Minibinder design against an Inovirus Gp2 family protein

The target is an Inovirus Gp2 family protein from Rhodobacterales.

Target sequence: MIQSALKHFYLRHPVPNPINITLTQKQVVDGQRIDDEISSANFRHFRNLLNSHLFGNAYKRHGRQLAMLVVRENGAWHRHHIHAIIEKPDHLTIEEFIALVLDCWTKTRFGYREHHFEQPTTQERKTGWLNYLLKKRSKDDLASSIDWANSTCFERR

Starting binder sequence: MSFENKPFRLEFILEIIDYMAKELRKFVKKIQNEEAAKEFEKLQEKHKKIVEDFENVTEKTYDSVFKKMVELIKEYEALYKKHKHLLN

Backbone model:
């Protein structure tokens, strides 16, 4: 049920200039083991670094920010991997954007350097990634896998 | 982040909630199960209160409203998962 709700929403409100990103997380830092709450707080730190860099006071005072869908993976080997669709701003090249994302991510307490990214070039690839991301998580607990605090829609004007 | 941007997150979550409630109403009518119908109406009462809380949201109540919305999503999904075997 929730899978179809999210698919319906993001097909009507697609992430503009979408980049498909997998970010990895450290499992233990200073004796603290990562969990969903810590992962969400760590991603919030990343999101604040990224949007503050891009938009400055427009972010801090007026909330201009990149749109994103953020999904946590709860696999046995890659616990708390993050799969996301993140908006690339128009003024950056893909290479500049990825460098910025990695710079921001590795400054966070739990951000790890291993990553994967893809810029989808067709509507089929954009829809395919959305379907994959939501389908793979829906069998067990998709509602708990969505990072609701860090997932955003378009800024309404 | 300013307070003005927090309502956009709640609007996103509320749109998901509204879609799930609409689809759940169809599902509950189709399966014609009295227990599921009673559980759904109880969640609909929560849904109405959450809409009221959202319409009156303040900086102080934001976190509470956010948590209630996410809980309702999980409760709607759990209701579906509990009764989905009744579709043949």
């Amino acid at each position: 049920m929730i899978q179809s709700a999210l698919k319906h929403f993001y097909l009507r409100h697609p992430v503009p200039n979408p980049i498909n990103i997998t970010l990895t997380q450290k499992q233990v830092v200073d004796g603290q083991r990562i969990d969903d709450e810590i992962s969400s707080a760590n991603f919030r730190h990343f999101r604040n670094l990224l949007n503050s860099h891009l938009f400055g006071n427009a972010y801090k005072r007026h909330g201009r920010q990149l749109a994103m869908l953020v999904v946590r993976e709860n696999g046995a080997w890659h616990r708390h991997h993050i799969h996301a669709i993140i908006e690339k701003p128009d003024h950056l090249t893909i290479e500049e954007f990825i460098a910025l994302v990695l710079d921001c991510w590795t400054k966070t307490r739990f951000g790890y350097r291993e990553h994967h990214f893809e810029q989808p070039t067709t509507q089929e690839r954009k829809t395919g990634w959305l379907n994959y991301l939501l389908k793979k998580r829906s069998k067990d607990d998709l509602a708990s896998s969505i990072d609701w605090a860090n997932s955003t829609c378009f800024e309404r004007r | 982040m300013s307070f003005e941007n927090k309502p956009f997150r709640l609007e996103f979550i509320l749109e998901i909630i509204d879609y799930m409630a609409k689809e759940l109403r169809k599902f509950v009518k189709k399966i014609q199960n009295e227990e599921a119908a009673k559980e759904f109406e109880k969640l609909q009462e929560k849904h109405k209160k959450i809409v009221e809380d959202f319409e009156n949201v303040t900086e102080k109540t934001y976190d509470s409203v956010f948590k209630k919305m996410v809980e309702l999503i999980k409760e709607y999904e759990a209701l579906y998962k509990k009764h989905k075997h009744l579709l043949n």

All structures here are computed models, so every effect on binding is a prediction and not a measurement.

Step 1 is E75D + Y80W, both in the binder's third helix. Glu75 has no stable contact with the target, and Tyr80 lies against target Met1. Predicted affinity is essentially unchanged, so the starting binder remains the working design. Trp80 meets the same methionine and Asp75 stays clear of the target, suggesting that either aromatic ring can cover Met1.

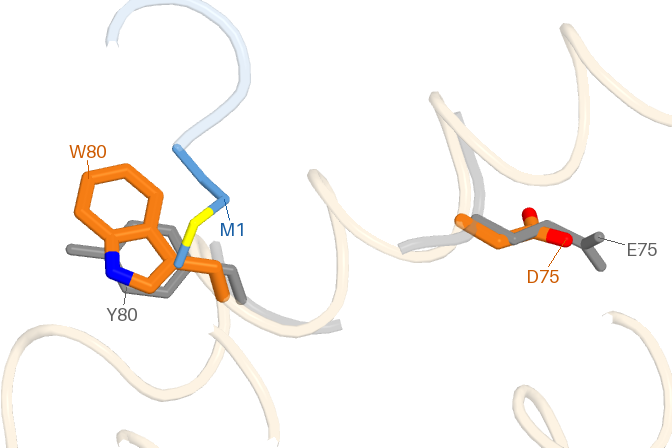
Y80W + E75D beside target Met1, with old side chains in gray, new ones in orange and target residues in blue. Here and below, any dashes link polar atoms that lie close in one sampled model; the discussion ignores those that don't recur across predictions.

Step 2 tries S2T + F8R + K42V. Ser2, in the binder's opening loop, hydrogen-bonds to the backbone of target Lys60 and Arg61. Phe8 in the first helix grazes target Cys153 and Arg156, while Lys42 in the second has no lasting contact. The predicted effect is neutral, and the edits are dropped. Thr2 loses the hydrogen bonds, Arg8 only brushes target residues 153 to 155, and Val42 makes no steady contact.

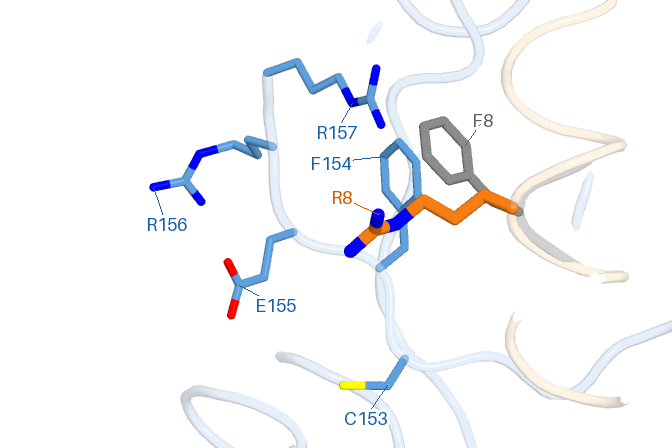
F8R near target Cys153, Phe154, Glu155, Arg156 and Arg157.

Step 3 combines M20W + E23W + E77M. In the binder's first helix, Met20 touches target Met1 and Ile2, and Glu23 touches Met1. Glu77 in the third helix rests on target Ile2 and hydrogen-bonds to its backbone. The modelled interface deteriorates sharply, and the working design stands. The variant has no reliable placement on the target, so its contacts cannot be read. Bulky tryptophans may crowd the target's N-terminus, and methionine cannot replace the glutamate's hydrogen bond.

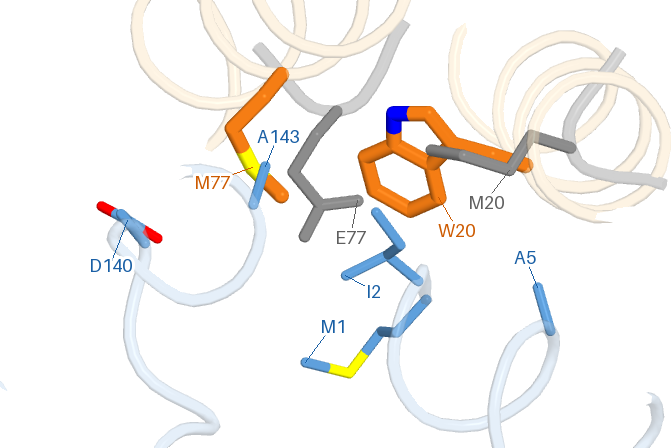
E77M + M20W around target Met1, Ile2, Ala5, Asp140 and Ala143.

Step 4 is N5A + E23K. Binder Asn5, early in the first helix, sits against target Gly63, and Glu23 against target Met1. The modelled interaction holds about level, and neither edit is kept. Ala5 just reaches Gly63 and Gln65, while Lys23 still touches Met1. The charge reversal is probably tolerated because either side chain can offer methionine its hydrocarbon stem.

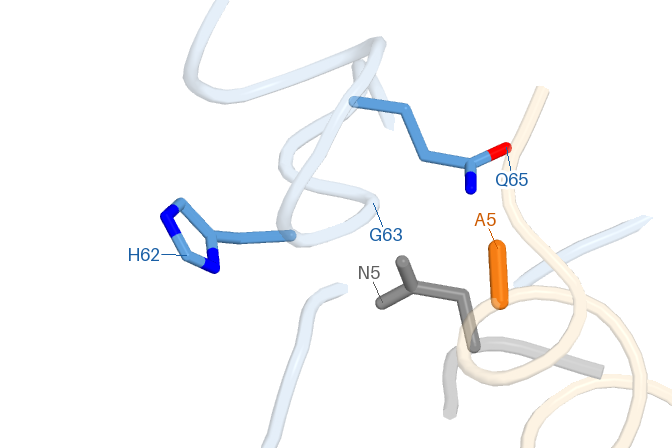
N5A near target His62, Gly63 and Gln65.

Step 5 makes F8M + R9M + E15L in the first helix. Binder Phe8 is only lightly engaged, but Arg9 hydrogen-bonds to target Gln65 and the backbone of Ala149 and Ser151, despite the like charge of target Arg47 nearby. Binder Glu15 touches target Phe9 and forms salt bridges with Arg12 and Arg156. Predicted affinity is lower, so the variant is set aside. Met8 stays peripheral, Met9 leans on target Thr152, and Leu15 scarcely reaches Phe9. The lost polar bonds are a likely cost, though their separate shares are unknown.

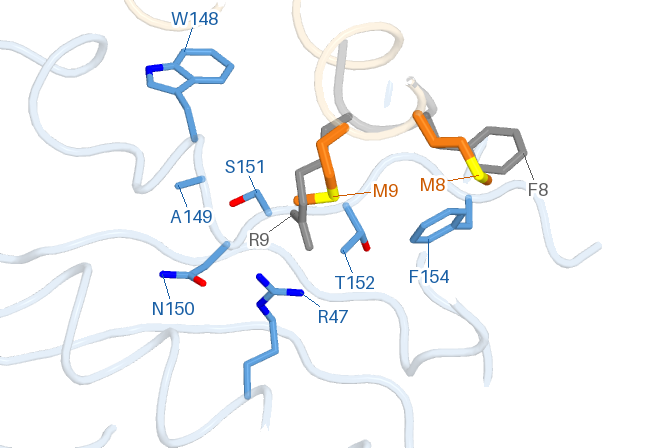
R9M + F8M with target Arg47, Trp148, Ala149, Ser151, Thr152 and Phe154.

Step 6 pairs M1E + F8R. Binder Met1 lies against target Tyr59, and Phe8 skims target Cys153 and Arg156. The modelled interface improves, and this becomes the working design. Glu1 forms a salt bridge with target Arg47, Arg8 remains at the fringe, and binder Asn5 gains a hydrogen bond to target Gln65. An acid suits this basic stretch of the target and may help, but neither edit is tested alone.

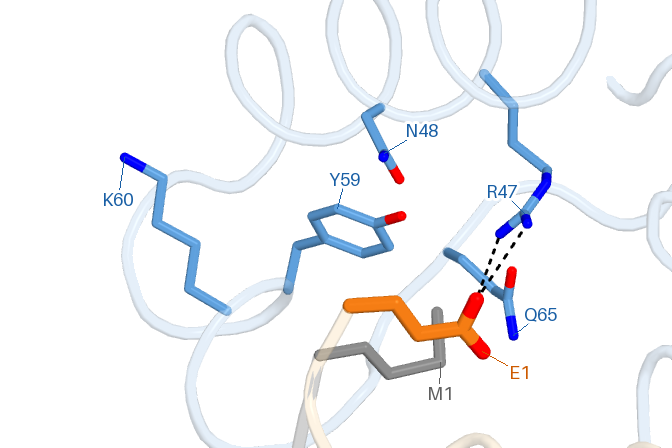
M1E among target Arg47, Asn48, Tyr59, Lys60 and Gln65.

Step 7 tests S2T + K49Q + Y80W. Binder Ser2 now touches target Arg61, Lys49 in the second helix has no stable partner, and Tyr80 covers target Met1. Predicted affinity hardly moves, and the working design is retained. Thr2 contacts target Lys60 instead, Trp80 keeps Met1, and Gln49 stays out of the interface. These look like roughly even exchanges.

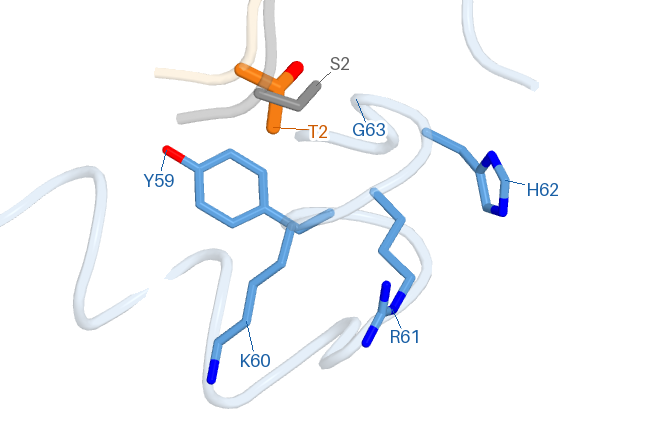
S2T alongside target Tyr59, Lys60, Arg61, His62 and Gly63.

Step 8 brings together N5A + P7V + Y80W. Binder Asn5 touches target Gly63 and hydrogen-bonds to Gln65, Pro7 in the first helix has no steady contact, and Tyr80 meets target Met1. The predicted effect is positive, and all three edits carry forward. Ala5 makes only glancing contact, and binder Glu1 picks up a hydrogen bond to Gln65. Trp80 still covers Met1, and Val7 remains clear of the target. The contacts do not readily explain the gain, particularly as N5A and Y80W have both appeared in neutral combinations. Replacing proline might change how the helix begins.

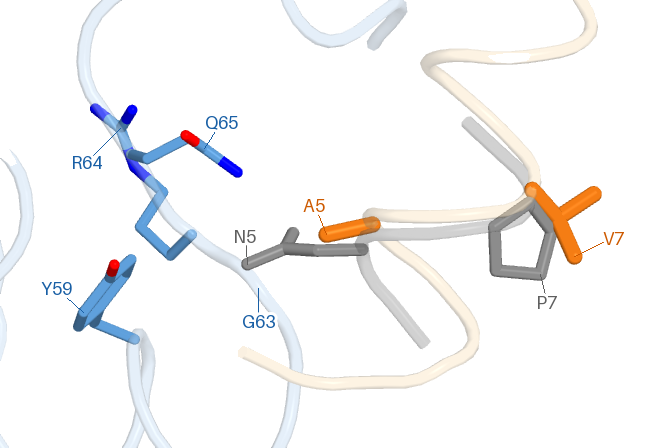
N5A + P7V near target Tyr59, Gly63, Arg64 and Gln65.

Step 9 is E1Y + K74M. Binder Glu1 bonds with target Arg47 and Gln65, and Lys74 in the third helix lies along target Ala143 and Ser144. The variant is expected to be a much weaker binder and is discarded. Tyr1 trades its polar partners for contact with target Tyr59, while Met74 keeps the lysine's neighbours. A poorly suited ring at position 1 or the missing charge at position 74 could each contribute.

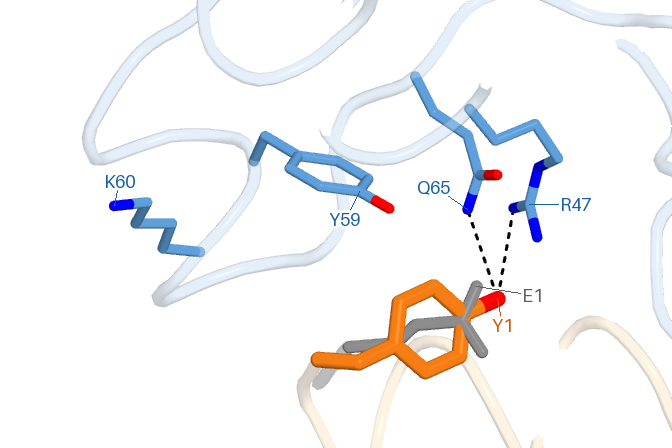
E1Y among target Arg47, Tyr59, Lys60 and Gln65.

Step 10 applies E1M + R8F + F12R. Binder Glu1 pairs with target Arg47, and Arg8 now hydrogen-bonds to the backbone of target His62 and Gly63 and touches Glu155. Binder Phe12, in the first helix, nestles among target Phe9, Tyr10, Trp148 and Ser151. The modelled interaction gets far weaker, and the edits are abandoned. The binder shifts, bringing its Met1 and Phe8 against target Glu155 and taking its Ile16 off target Ala5 and Leu6. Binder Arg12 keeps Phe9 but turns toward target His13, Phe154 and Arg156. Plausibly, a charged side chain sits poorly in the aromatic patch, though the other edits may share the blame.

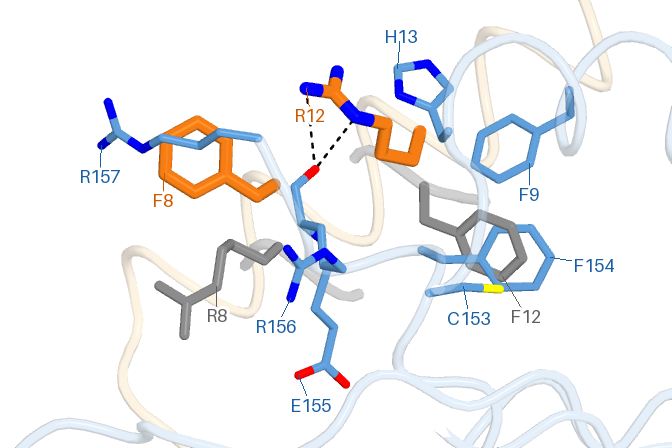
F12R + R8F with target Phe9, His13 and residues Cys153 to Arg157.

Step 11 consists of R8Y + E15L + V70A. Binder Arg8 bonds to the backbone of target His62 and Gly63, Glu15 here touches only target Phe9, and Val70 in the third helix rests on target Trp148. Predicted affinity is much lower, leaving the working design in place. Tyr8 gives up the hydrogen bonds and meets target Phe154, and Leu15 stays on Phe9. Ala70 no longer reaches Trp148, and binder Lys74 loses target Ala143. Thinner packing around the tryptophan may be part of the cost, as may removing an acid near target Arg12.

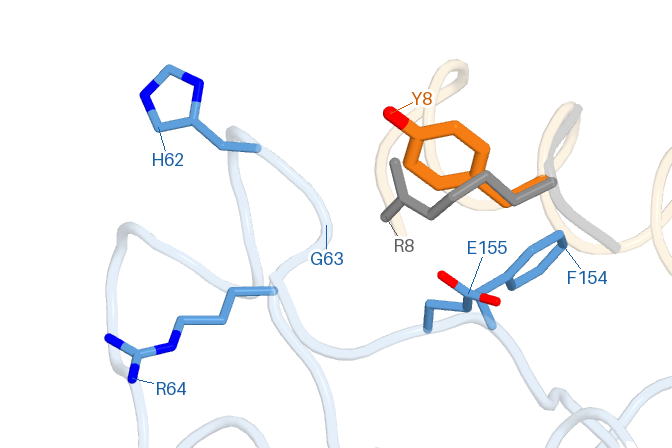
R8Y with target His62, Gly63, Arg64, Phe154 and Glu155.

Step 12 introduces E1M + R8L + Y19Q. Binder Glu1 and Arg8 hold their polar contacts with the target's Arg47 and His62 region, while Tyr19 in the first helix spans target Ser4, Ala5 and His8. The predicted effect is about neutral, so nothing is adopted. Binder Met1 and Leu8 make only faint contact, but Gln19 hydrogen-bonds to His8. Binder Arg9 and Glu23 also gain hydrogen bonds, to target Ser151 and Ser4 respectively. These gains may offset the losses, and evidently neither Glu1 nor Arg8 is indispensable in the models.

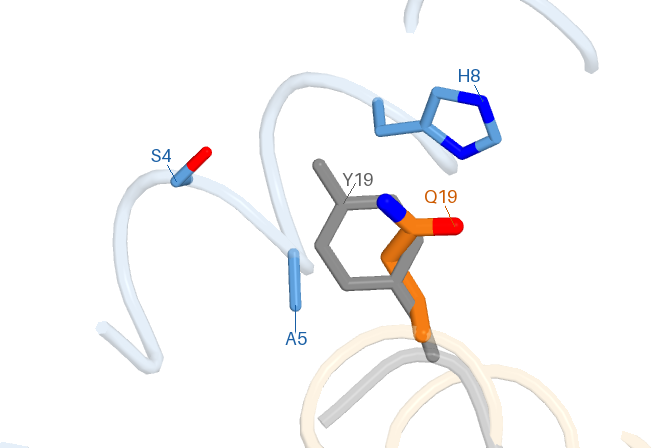
Y19Q beside target Ser4, Ala5 and His8.

Step 13 is S2Q + F12M + I73V. Binder Ser2 hydrogen-bonds to the backbone of target Gly63, Phe12 occupies the aromatic patch, and Ile73 in the third helix touches target Trp148. Predicted affinity is higher, making this the new working design. Gln2 stretches along target Lys60 to Gly63 and bonds to the Lys60 backbone. Met12 keeps target Phe9 and Ser151 while exchanging Tyr10 and Trp148 for Thr152 and Cys153, and Val73 retains Trp148. Binder Arg9 gains hydrogen bonds to the backbone of Trp148 and Ser151, and Glu15 gains one to target His13, although Ile16 loses target Ala5 and Leu6. The longer glutamine and flexible methionine may let the helix settle more snugly, but no edit can be credited individually.

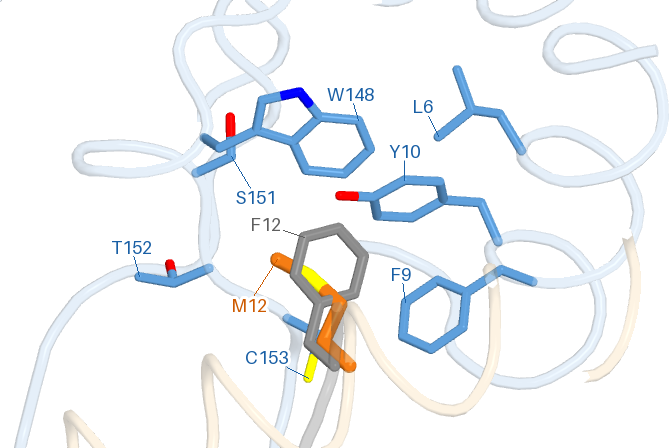
F12M among target Leu6, Phe9, Tyr10, Trp148, Ser151, Thr152 and Cys153.

Step 14 tries Q2K + R9V + E23F. Binder Gln2 runs along target Lys60 to Gly63, Arg9 bonds to the backbone of target Trp148, Ala149 and Ser151, and Glu23 touches target Met1. The modelled interface deteriorates, and the edits go no further. Lys2 retains only target Arg61, Val9 hardly reaches the arginine's former partners, and Phe23 stays on Met1. Binder Met12 also loses target Thr152 and Cys153. As in step 5, a nonpolar side chain at position 9 cannot donate hydrogen bonds, and lysine may be unwelcome beside basic target residues.

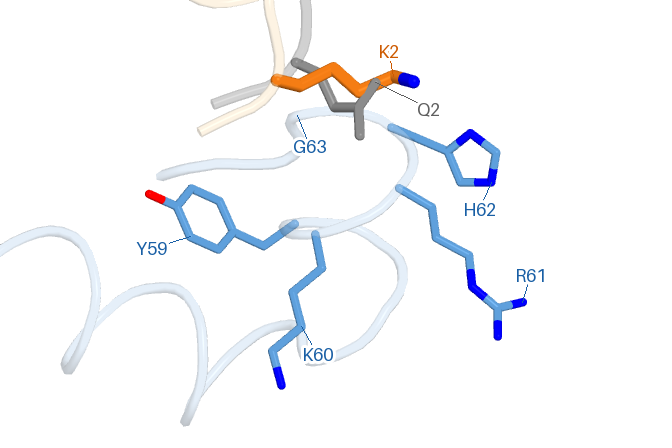
Q2K alongside target Tyr59, Lys60, Arg61, His62 and Gly63.

Step 15 combines E1I + A5E + E15D. Binder Glu1 bonds with target Arg47 and Gln65, Ala5 grazes target Gly63 and Gln65, and Glu15 engages target Phe9, Arg12 and His13. The modelled interaction gets weaker, so the working design stays. Glu5 takes over Arg47 and Gln65, while Ile1 moves against target Arg61 and His62, and binder Gln2 loses Lys60 and His62. Asp15 keeps the Arg12 salt bridge but misses His13. The rearranged loop and the shorter acid are both plausible costs.

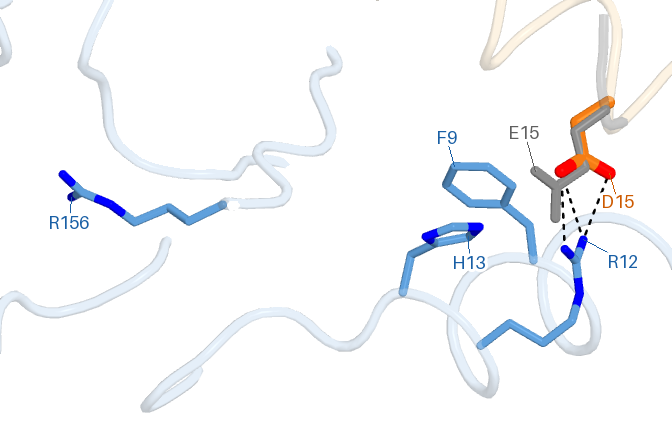
E15D near target Phe9, Arg12, His13 and Arg156.

Step 16 pairs E15L + I16M, neighbours in the first helix. Binder Glu15 touches target Phe9 and bonds with Arg12 and His13, and Ile16 contacts target Phe9 and Trp148. The predicted effect is strongly negative, and both edits are rejected. Leu15 keeps only Phe9. Met16 adds target Leu6, but binder Arg9 loses its hydrogen bonds to Trp148 and Ser151. The extra nonpolar contact apparently cannot make up for the missing polar ones.

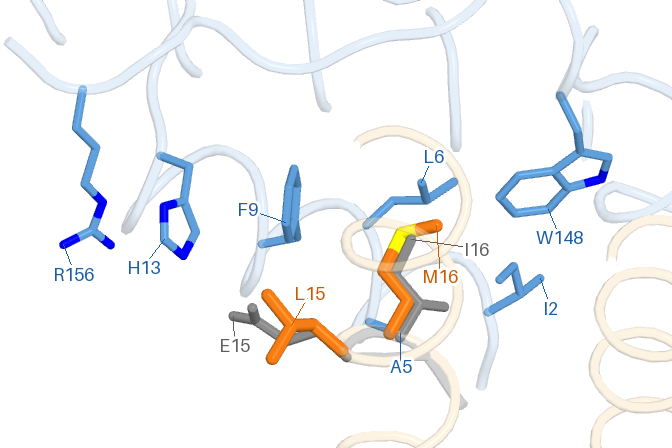
I16M + E15L with target Leu6, Phe9, His13 and Trp148.

Step 17 is E4R + I13Y, also in the first helix. Binder Glu4 has no stable contact, and Ile13 sits against target Trp148. The variant is expected to bind far more weakly and is not kept. Arg4 finds no partner, while Tyr13 touches Trp148 and hydrogen-bonds to its backbone. Binder Arg9 and Met12 gain contacts with target Glu155, but Glu1 loses target Arg47 and Gln2 loses target Lys60. The larger ring may displace the helix, or the added positive charge may disfavour the basic surface nearby.

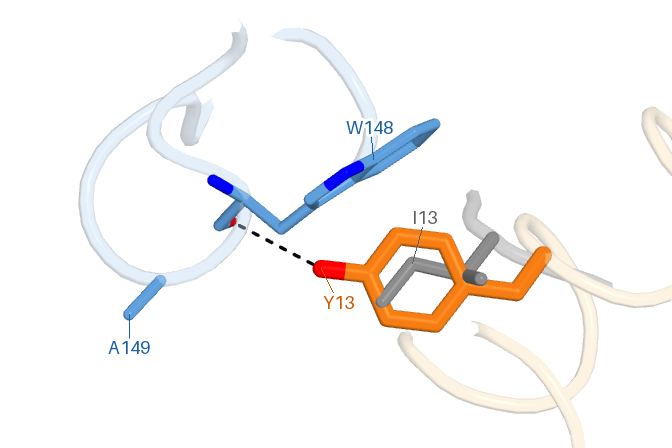
I13Y beside target Trp148 and Ala149.

The best design overall comes from step 13 and carries M1E + S2Q + N5A + P7V + F8R + F12M + I73V + Y80W. Its predicted affinity is far higher than that of the starting binder, and its interface is modelled with confidence.

Final binder sequence: EQFEAKVRRLEMILEIIDYMAKELRKFVKKIQNEEAAKEFEKLQEKHKKIVEDFENVTEKTYDSVFKKMVELVKEYEALWKKHKHLLN

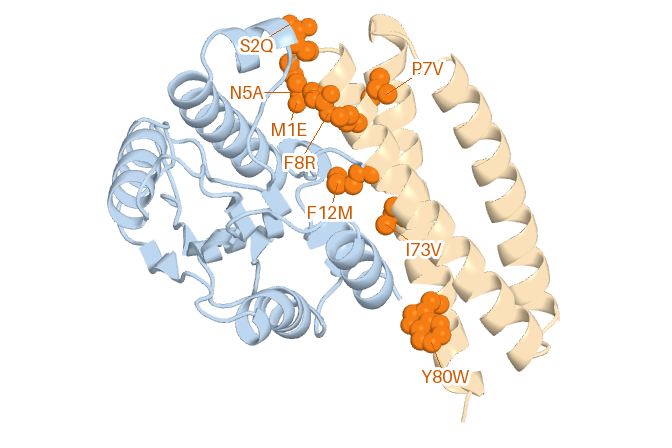
The final complex, with the target in pale blue, the binder in pale orange and side chains that differ from the start as orange spheres.

Against this target, the predictions favor a nonpolar core around target Trp148 and Phe9, supplied by binder Met12, Ile13, Ile16, Phe66, Val70 and Val73. Methionine or phenylalanine works at position 12, and isoleucine or valine at 73. The target's Met1 and Ile2 are covered by binder Met20, Leu24, Glu77 and an aromatic residue at 80, with some freedom at position 23.

Around that core, the models favor arginine at binder position 9, bonding to the target backbone at Trp148, Ala149 and Ser151, and glutamate at 15, facing target Arg12 and His13. Every variant that replaces either has lower predicted affinity, although always alongside other edits. At the binder's N-terminus, Glu1 suits target Arg47 without being essential, and Gln2 fits along target Lys60 to Gly63.

The combinations to avoid, by these predictions, include those with nonpolar residues at binder position 9 or 15, arginine at 12, tyrosine at 13, alanine at 70, or tryptophans at 20 and 23 together with the loss of Glu77.